User: The target is molybdenum cofactor cytidylyltransferase from Paenibacillus, possibly one domain of it.
Target sequence: MNITALVLTAGKSSRMGKDKLSLPLESIPSNQNATPFMTIGGKVLSTVLHTEQIQQVITVTAPYSSSQWQQEIQDWIQQYPSKMQNVVCEQAHLGMSYSIRCGMKQVRLSSADAVLILLGDQPLITSTMLTELMTIYQHQPDVDFIACADHEGIKPPVIFPEHMWMYLEELEGDQGARKLLTNPYFYSNIVRYPDHFFWDADTPEAWLQIQQHLAQY
Starting binder sequence: MRPIRIIYFRNEDGESFEDFKKLLPLIIDAEYDDDDDDYELDIENSYAEQLSPDVFIVTIYAKND

Modelled complex:
């Protein structure tokens, strides 16, 4: 089983402004300058890069991605030069399907058997969750996809085996993976998790809620 | 016949399987509440089972044409 993670970070709509991925989650004490700030996007990348069963990590950015986020991507690549790479998607502004196709071009160049798709703005996703999805895939390789859900519905992270990649590449406009996740002709396995795992920082209130959740430890 | 979906639920609160099973029709409806449904769920053949003390699963079938 060979998994490549595709982390989508080229979304442009946000009530927090265009640089929400660089928003801080934890303060770094001033006397520990060797440790990078943990940002929303950085938390996701840290989780994915430290999940041992994931062989390759591909991020997707856009020309309009903030310079702070683009620099953080390069800093992570410098730490993991054999495991991580980035793709700039020139047409990301046309919709999520374009970001997915841009990323899938690089996924096909990897030796992956399946792609794990994640959103860059869900910092509470854990390595345990990702490992649980990959364990299901290992025992049910004929599945069409394995996804997460909360009370609002099915959502990333999602594993798509290679036989599903053609359907990912055929998405149009602002369609994301959700169109595939609601199609009853596909065989799926879904893992339910508490809602907080999927919180994103769409508003200042949501960002504060995430920080307060993390501060409990 | 193969199911269209398997859903894994974590039993964090020690809920009994008998109580979980009573919720099965609501669970199925909640997972497939989609405005564009071109299919009908087979609630009679869909079922729940306990995989472990901490994990319940729900297996969902669709009615064929």
């Amino acid at each position: 089983m060979n998994i490549t993670a595709l982390v989508l970070t080229a979304g442009k709509s946000s009530r927090m402004g265009k640089d929400k991925l660089s928003l801080p989650l934890e303060s770094i004490p001033s006397n520990q300058n060797a440790t990078p700030f943990m940002t929303i996007g950085g938390k996701v990348l840290s989780t994915v890069l430290h999940t041992e069963q994931i062989q390759q990590v591909i991020t997707v950015t856009a020309p309009y991605s903030s310079s702070q986020w683009q620099q953080e991507i390069q800093d992570w690549i410098q730490q993991y030069p054999s495991k991580m790479q980035n793709v700039v998607c020139e047409q990301a502004h046309l919709g999520m399907s374009y970001s997915i196709r841009c990323g899938m071009k690089q996924v096909r160049l990897s030796s992956a058997d399946a792609v794990l798709i994640l959103l860059g703005d869900q910092p509470l996703i854990t390595s345990t969750m990702l490992t649980e999805l990959m364990t299901i895939y290992q025992h049910q390789p004929d599945v069409d996809f394995i996804a997460c859900a909360d009370h609002e519905g099915i959502k990333p992270p999602v594993i798509f085996p290679e036989h599903m990649w053609m359907y990912l590449e055929e998405l149009e406009g602002d369609q994301g993976a959700r169109k595939l996740l609601t199609n009853p002709y596909f065989y799926s396995n879904i893992v339910r998790y508490p809602d907080h795992f999927f919180w994103d920082a769409d508003t200042p209130e949501a960002w504060l809620q995430i920080q307060q959740h993390l501060a409990q430890y | 016949m193969r199911p269209i979906r398997i859903i894994y639920f974590r039993n964090e609160d020690g809920e009994s399987f008998e109580d979980f099973k009573k919720l099965l029709p609501l669970i199925i409806d909640a997972e497939y509440d989609d405005d564009d449904d071109d299919y009908e769920l087979d609630i009679e053949n869909s079922y729940a089972e306990q995989l472990s003390p901490d994990v319940f699963i729900v297996t969902i079938y669709a009615k064929n044409d």
Structures and binding outcomes alike are computed here, read from modelled complexes and how favorable their interfaces look, not measured. The first design combines p.Pro3Lys and p.Tyr39Leu. What do those positions do, and how does the pair fare?

Reply: Pro3 sits in the binder's first strand and packs against the target's Tyr187. Tyr39, in a binder loop, packs against the target's Pro184. The pair brings a predicted gain, so both edits are carried forward. Lys3 still packs on Tyr187 and Leu39 on Pro184, while the binder's Arg5 gives up a hydrogen bond to the backbone of target Leu181. Leucine probably suits Pro184 because both are nonpolar, but the pair doesn't show which edit matters more.

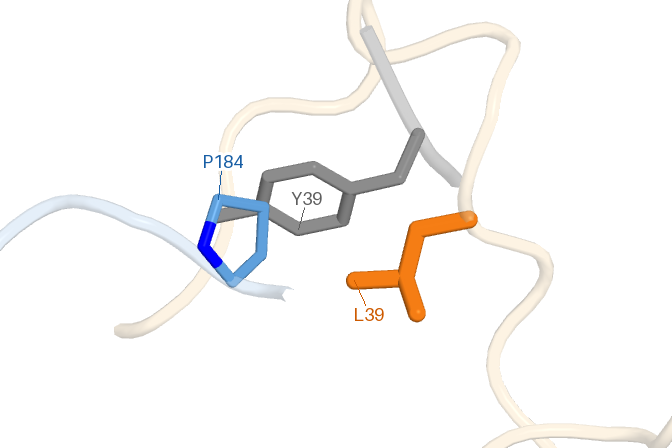
p.Tyr39Leu beside target Pro184, with the old side chain in gray, the new one in orange and the target in blue. Here and below, any dashes link polar atoms that lie close in one sampled model; some don't hold up in repeat predictions, and the text doesn't count them.

User: Now p.Arg2Phe with p.Ile6Asn, both in the first strand. What is being replaced?

Reply: Arg2 makes only slight contact with the target's Pro184 and Tyr185. Ile6 packs on Tyr187 and Asn189, and its backbone pairs with Ser188 and Ile190. The pair is predicted to be badly damaging, and the parent sequence stays as it was. Phe2 finds no lasting contact. Asn6 keeps the backbone pairing and hydrogen-bonds to Tyr187 and Asn189, so a likely reason is that these polar contacts don't make up for the lost greasy packing.

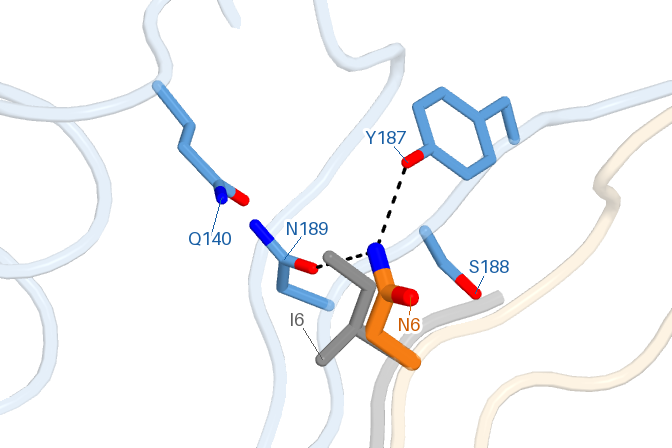
p.Ile6Asn near target Gln140, Tyr187, Ser188 and Asn189.

User: What about p.Arg2Tyr and p.Lys3Ile?

Reply: These replace the same lightly placed Arg2 and the Lys3 that lies against Tyr187. The result is a large predicted loss, and neither edit is kept. The model doesn't settle on a reliable placement for this design, so its new contacts can't be read. Both edits remove a positive charge, which may matter, though the contacts can't confirm it.

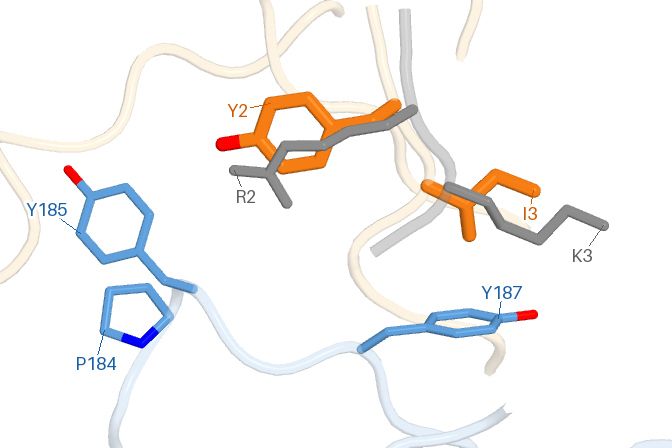
p.Lys3Ile and p.Arg2Tyr near target Pro184, Tyr185 and Tyr187.

User: Consider p.Phe9Glu, late in the first strand, with p.Tyr32Val in the helix.

Reply: Phe9 packs on the target's Arg192, and Tyr32 packs on Pro184. Together the edits are predicted to be severely damaging, so the parent sequence is unchanged. Glu9 does form a salt bridge with Arg192, as opposite charges should, but Val32 loses touch with the target, and Tyr8 drops its hydrogen bond to Asn189. Val32's smaller side chain is a plausible part of the cause, but the new salt bridge leaves the size of the loss only partly explained.

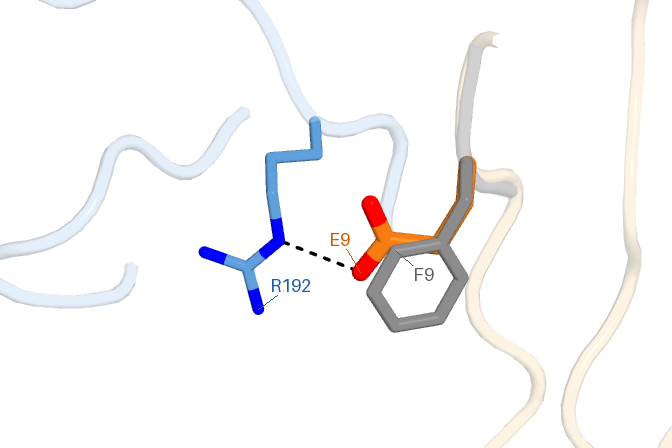
p.Phe9Glu beside target Arg192.

User: Then p.Ile4Thr and p.Arg5Ser, neighbors in the first strand?

Reply: Ile4 pairs through its backbone with Ser188. Arg5 hydrogen-bonds to Ser188 and packs on Ile190. This design shows a predicted loss, plain but not among the largest, and the edits are dropped. Thr4 adds side-chain hydrogen bonds to the backbones of Pro184 and Phe186, and Ser5 keeps the bond to Ser188, yet the binder shifts and several neighbors lose packing. Serine is probably too short to replace arginine's cover over Ile190.

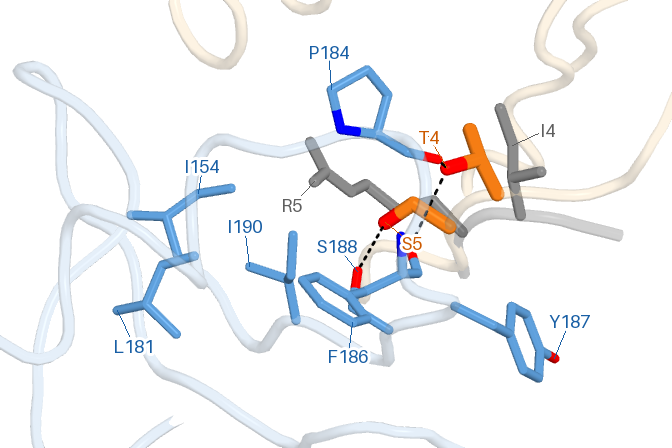
p.Ile4Thr and p.Arg5Ser near target Pro184, Phe186, Tyr187, Ser188 and Ile190.

User: How about p.Ile7Gln with p.Leu39Met?

Reply: Ile7, in the first strand, packs on Ile190 and Arg192, while Leu39 holds its place against Pro184. A large loss is predicted, and the parent sequence stands. The complex has no dependable modelled arrangement, so there are no new contacts to compare. Glutamine's polar side chain may suit Ile190 poorly, but the methionine edit could also contribute.

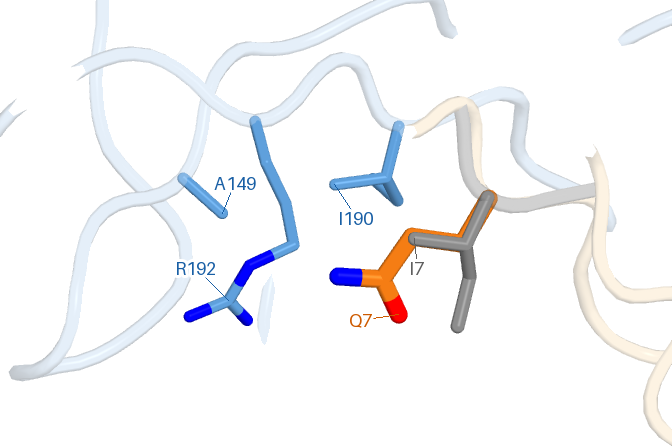
p.Ile7Gln near target Ala149, Ile190 and Arg192.

User: And p.Ile4Arg together with p.Tyr8Leu?

Reply: Ile4 supplies the backbone pairing with Ser188. Tyr8 does more: it packs on Ile136, Asn189 and Val191, hydrogen-bonds to Asn189, and pairs through its backbone with Ile190 and Arg192. Swapping both is predicted to be heavily damaging, so neither edit stays. The modelled placement is again unreliable. Leucine has no aromatic ring or hydroxyl, so it probably can't replace all that tyrosine offers.

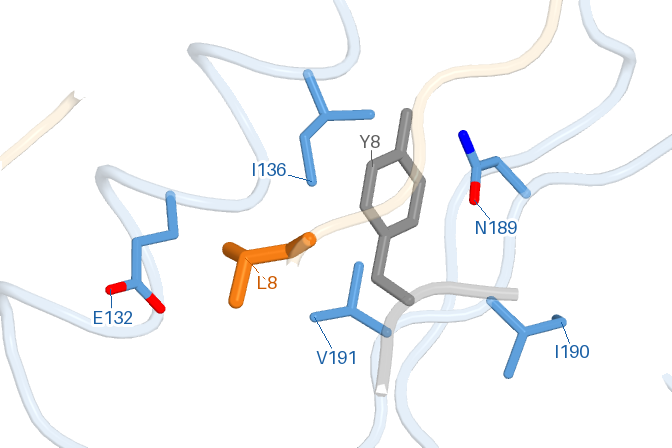
p.Tyr8Leu near target Glu132, Ile136, Asn189, Ile190 and Val191.

User: What happens with p.Arg5Tyr and p.Leu39Pro?

Reply: Arg5 is the residue bonded to Ser188 and packed on Ile190; Leu39 is the one against Pro184. The prediction is a steep loss, and the parent sequence is retained. With no trustworthy pose, the contacts offer no explanation. Tyrosine lacks arginine's charge and proline restricts the loop's backbone, but the pair doesn't separate those effects.

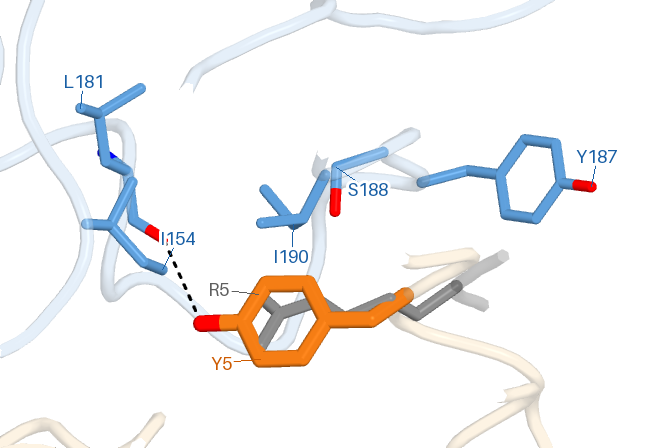
p.Arg5Tyr near target Ile154, Leu181, Tyr187, Ser188 and Ile190.

User: p.Ile4Val is a small change. It comes with p.Arg10Ser at the far end of the strand.

Reply: Ile4 contributes its backbone pairing with Ser188, while Arg10 forms a salt bridge with the target's Glu132 and packs on Tyr193. The pair is predicted to be damaging, by a moderate margin, and isn't adopted. Val4 keeps the pairing, but Ser10 has no steady contact, and Tyr8 loses its bond to Asn189. The likeliest reason is the missing positive charge opposite Glu132.

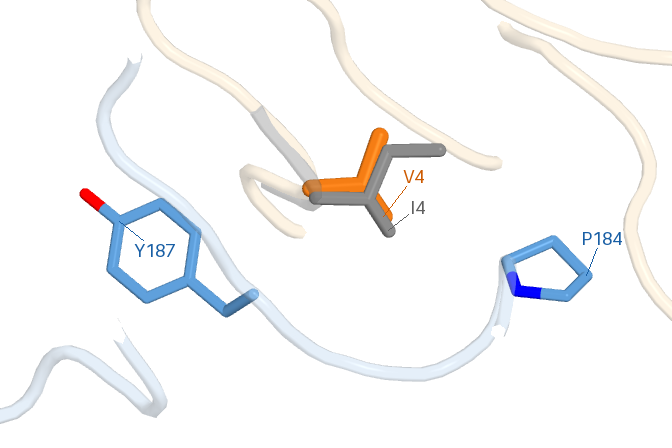
p.Ile4Val near target Pro184 and Tyr187.

User: Does the strand accept p.Arg5His with p.Phe9Tyr?

Reply: The residues at stake are Arg5, on Ser188 and Ile190, and Phe9, on Arg192. The answer is a large predicted loss, leaving the parent sequence in place. The model can't place this design with confidence. Tyr9 is still aromatic, so losing an aromatic ring there can't be the reason; histidine's shorter reach at position 5 is one possibility.

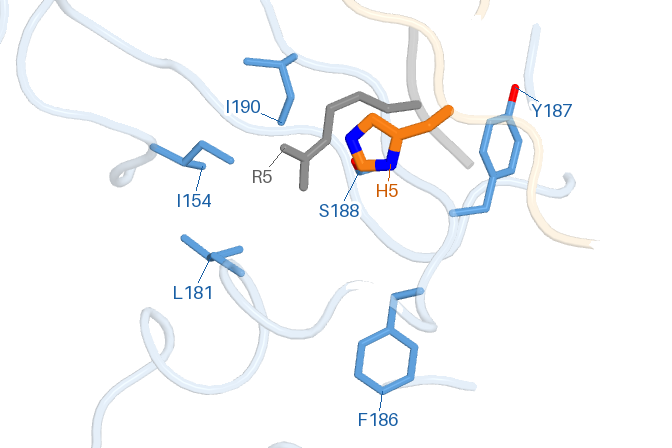
p.Arg5His, laid onto the earlier design's pose, near target Ile154, Leu181, Ser188 and Ile190.

User: p.Lys3Arg keeps a positive charge. What if it is paired with p.Phe9Asn?

Reply: Lys3 rests against Tyr187 and Phe9 against Arg192. The design is predicted to be strongly damaging, and both edits are discarded. No reliable contacts emerge. Because charge is preserved at position 3, charge loss there can't explain this result; replacing aromatic Phe9 with a small polar residue is a reasonable suspect.

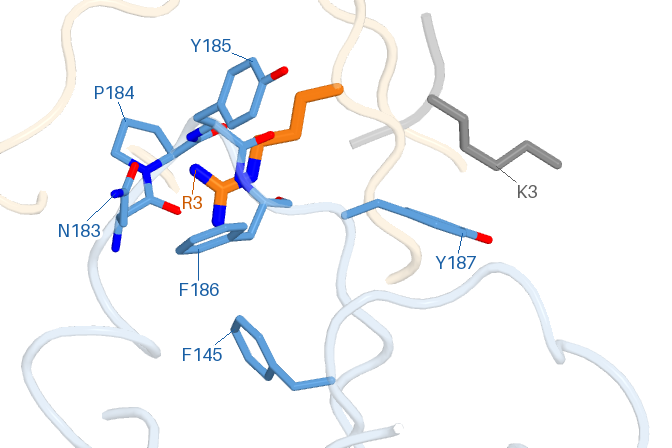
p.Lys3Arg, laid onto the earlier design's pose, near target Asn183, Pro184, Tyr185, Phe186 and Tyr187.

User: Next, p.Ile6Ser and p.Ile7Met, side by side.

Reply: Ile6 packs on Tyr187 and Asn189 as well as pairing through its backbone, and Ile7 packs on Ile190 and Arg192. A large loss is predicted, so the parent sequence still holds. Ser6 keeps the backbone pairing and hydrogen-bonds to Tyr187, but Met7 now only grazes its two partners. Serine's small polar side chain likely gives up useful nonpolar contact.

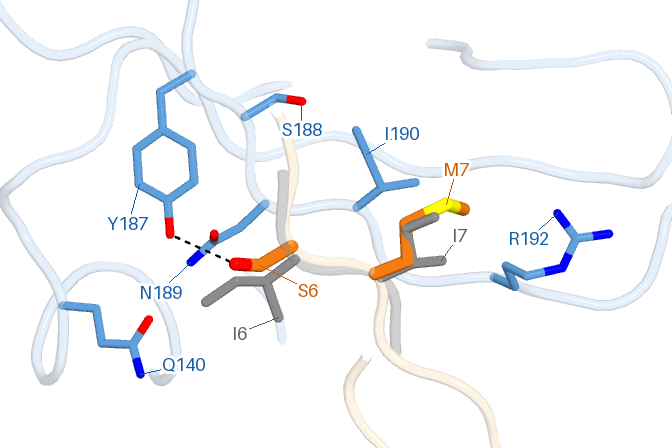
p.Ile6Ser and p.Ile7Met near target Tyr187, Ser188, Asn189, Ile190 and Arg192.

User: And p.Ile4Gln with p.Phe9Ala?

Reply: This touches Ile4, paired with Ser188 through its backbone, and Phe9, packed on Arg192. The pair is predicted to be very damaging and goes no further. The modelled complex is too uncertain for its contacts to be read. Alanine's much smaller side chain would be expected to cover less of Arg192.

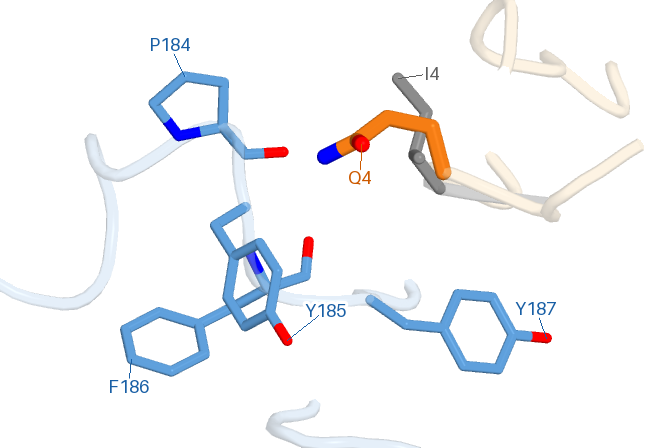
p.Ile4Gln, laid onto the earlier design's pose, near target Pro184, Tyr185, Phe186 and Tyr187.

User: Try more hydrophobic bulk: p.Lys3Val and p.Ile6Phe.

Reply: Lys3 packs on Tyr187; Ile6 packs there too, reaches Asn189, and pairs with Ser188 and Ile190. The edits carry a large predicted loss, and the parent sequence remains. The prediction finds no firm placement. Phenylalanine may simply be too large for isoleucine's place, though the valine edit is an equally open suspect.

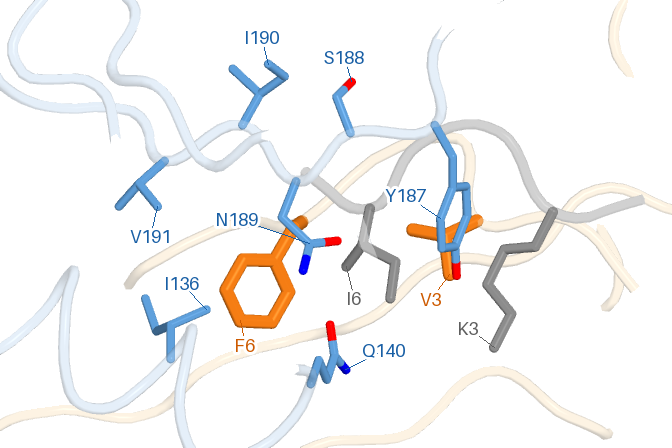
p.Ile6Phe and p.Lys3Val near target Ile136, Tyr187, Ser188, Asn189 and Ile190.

User: What about p.Ile7Thr with p.Asp35Tyr, a loop position?

Reply: Ile7 packs on Ile190 and Arg192, whereas Asp35 has no steady contact with the target. The pair is predicted to be advantageous, and both edits join the parent sequence. Thr7 still packs on the same two residues, and Tyr35 now lies against Thr182, Asn183 and Pro184. Arg2 also gains a side-chain hydrogen bond to Pro184's backbone, though Arg5 loses its bond to Ser188. Tyrosine's larger aromatic surface probably helps, but the edits aren't separated.

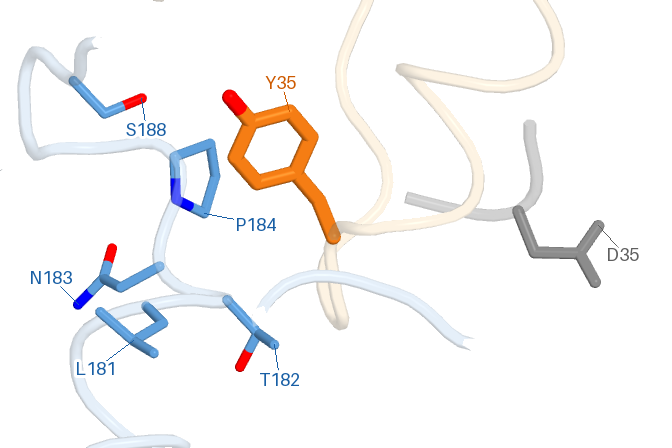
p.Asp35Tyr near target Leu181, Thr182, Asn183, Pro184 and Ser188, with the old binder laid onto the new pose.

User: Now p.Glu31Ile in the helix and p.Asp36Leu in the loop.

Reply: Glu31 forms a salt bridge with Arg192. Asp36 hydrogen-bonds to Thr182, partly backbone to backbone. Replacing them is predicted to be severely damaging, so the parent sequence keeps both acids. Ile31 makes no steady contact, Leu36 packs on Pro184 instead, and Arg2 loses its bond to Pro184's backbone. An uncharged residue can't balance Arg192's positive charge, which likely contributes.

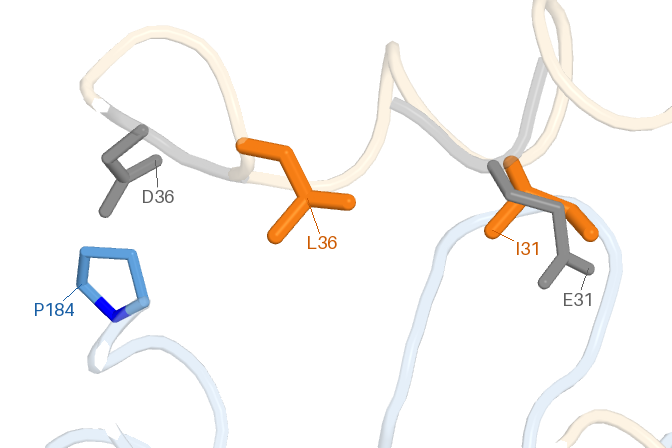
p.Asp36Leu and p.Glu31Ile near target Pro184, with the old binder laid onto the new pose.

User: p.Tyr32Phe and p.Asp33Glu look mild. What do they touch?

Reply: Neither Tyr32 nor Asp33 has a steady target contact in the current parent sequence. The pair nevertheless gives a predicted gain, and both edits are carried forward. Phe32 and Glu33 don't touch the target either. Elsewhere, Arg5 regains its bond to Ser188 and Tyr35 bonds to Leu181's backbone, while Arg5 and Asp34 lose packing on Ile154. Any benefit appears indirect, and the contacts don't establish its cause.

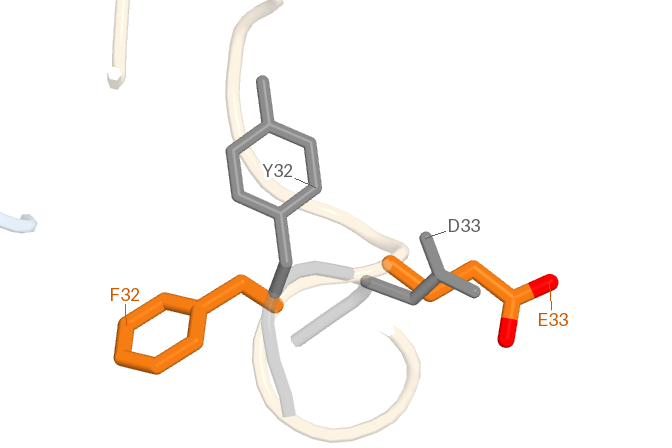
p.Tyr32Phe and p.Asp33Glu, with no target residue close enough to be drawn.

User: And p.Ile6His with p.Arg10Gln?

Reply: Ile6 packs on Tyr187 and pairs through its backbone with Ser188 and Ile190; Arg10 holds the salt bridge with Glu132 and packs on Tyr193. A large loss is predicted, and the parent sequence stays. His6 keeps the pairing, still packs on Tyr187 and hydrogen-bonds to it, but Gln10 only skims Glu132, Val191 and Arg192. Glutamine carries no charge to answer Glu132, a likely reason.

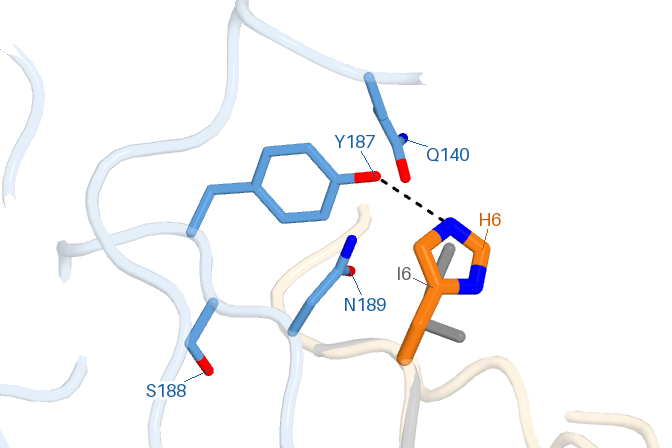
p.Ile6His near target Gln140, Tyr187, Ser188 and Asn189.

User: Which sequence comes out best overall, and what does this target want from a binder?

Reply: The best is the parent sequence after p.Tyr32Phe and p.Asp33Glu, which also carries p.Pro3Lys, p.Tyr39Leu, p.Ile7Thr and p.Asp35Tyr. It has a large predicted gain over the starting sequence.
Final binder sequence: MRKIRITYFRNEDGESFEDFKKLLPLIIDAEFEDYDDDLELDIENSYAEQLSPDVFIVTIYAKND

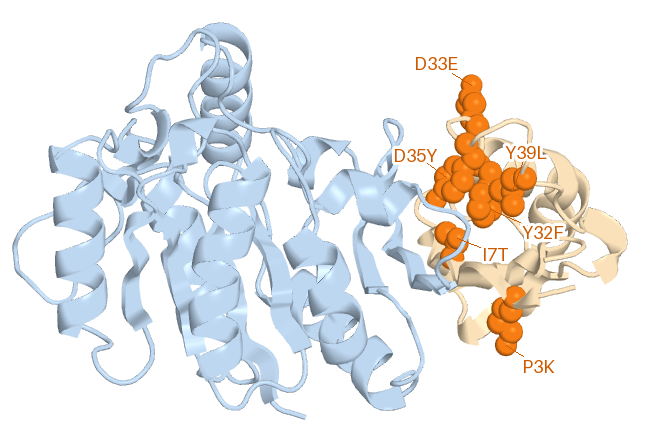
The whole final complex, with the target in pale blue, the binder in pale orange and the side chains that differ from the start as orange spheres.

Every design here changes two positions at once, so these lessons are what the predictions favor, not isolated effects.

The binder's first strand carries most of the interface, lying along target residues 187 to 192. Ile4, Ile6 and Tyr8 supply backbone pairing, but pairing alone isn't enough: designs that keep it still lose. Position 6 favors isoleucine; asparagine, serine, histidine and phenylalanine all appear in losing pairs, even where a new hydrogen bond to Tyr187 forms. Position 7 accepts threonine, while glutamine and methionine fare badly in their pairs. Keep Tyr8 and Phe9: no replacement tried at either belongs to a gain, including a glutamate at 9 that reaches Arg192.

Charge matters at the edges. Arg10 faces Glu132, and both uncharged replacements come with losses. Glu31 faces Arg192, and Asp34 faces Arg178 in the final model, though position 34 is never varied. Arg5 seems worth keeping for its combined contact with Ser188 and Ile190. Lys3 is favored over isoleucine, valine and arginine, for reasons that remain unclear.

Around Pro184, the predictions favor Leu39 and an aromatic Tyr35, with Arg2 bonding to the backbone nearby. Avoid trading away Asp36 and Glu31 together, and be wary of methionine or proline at 39.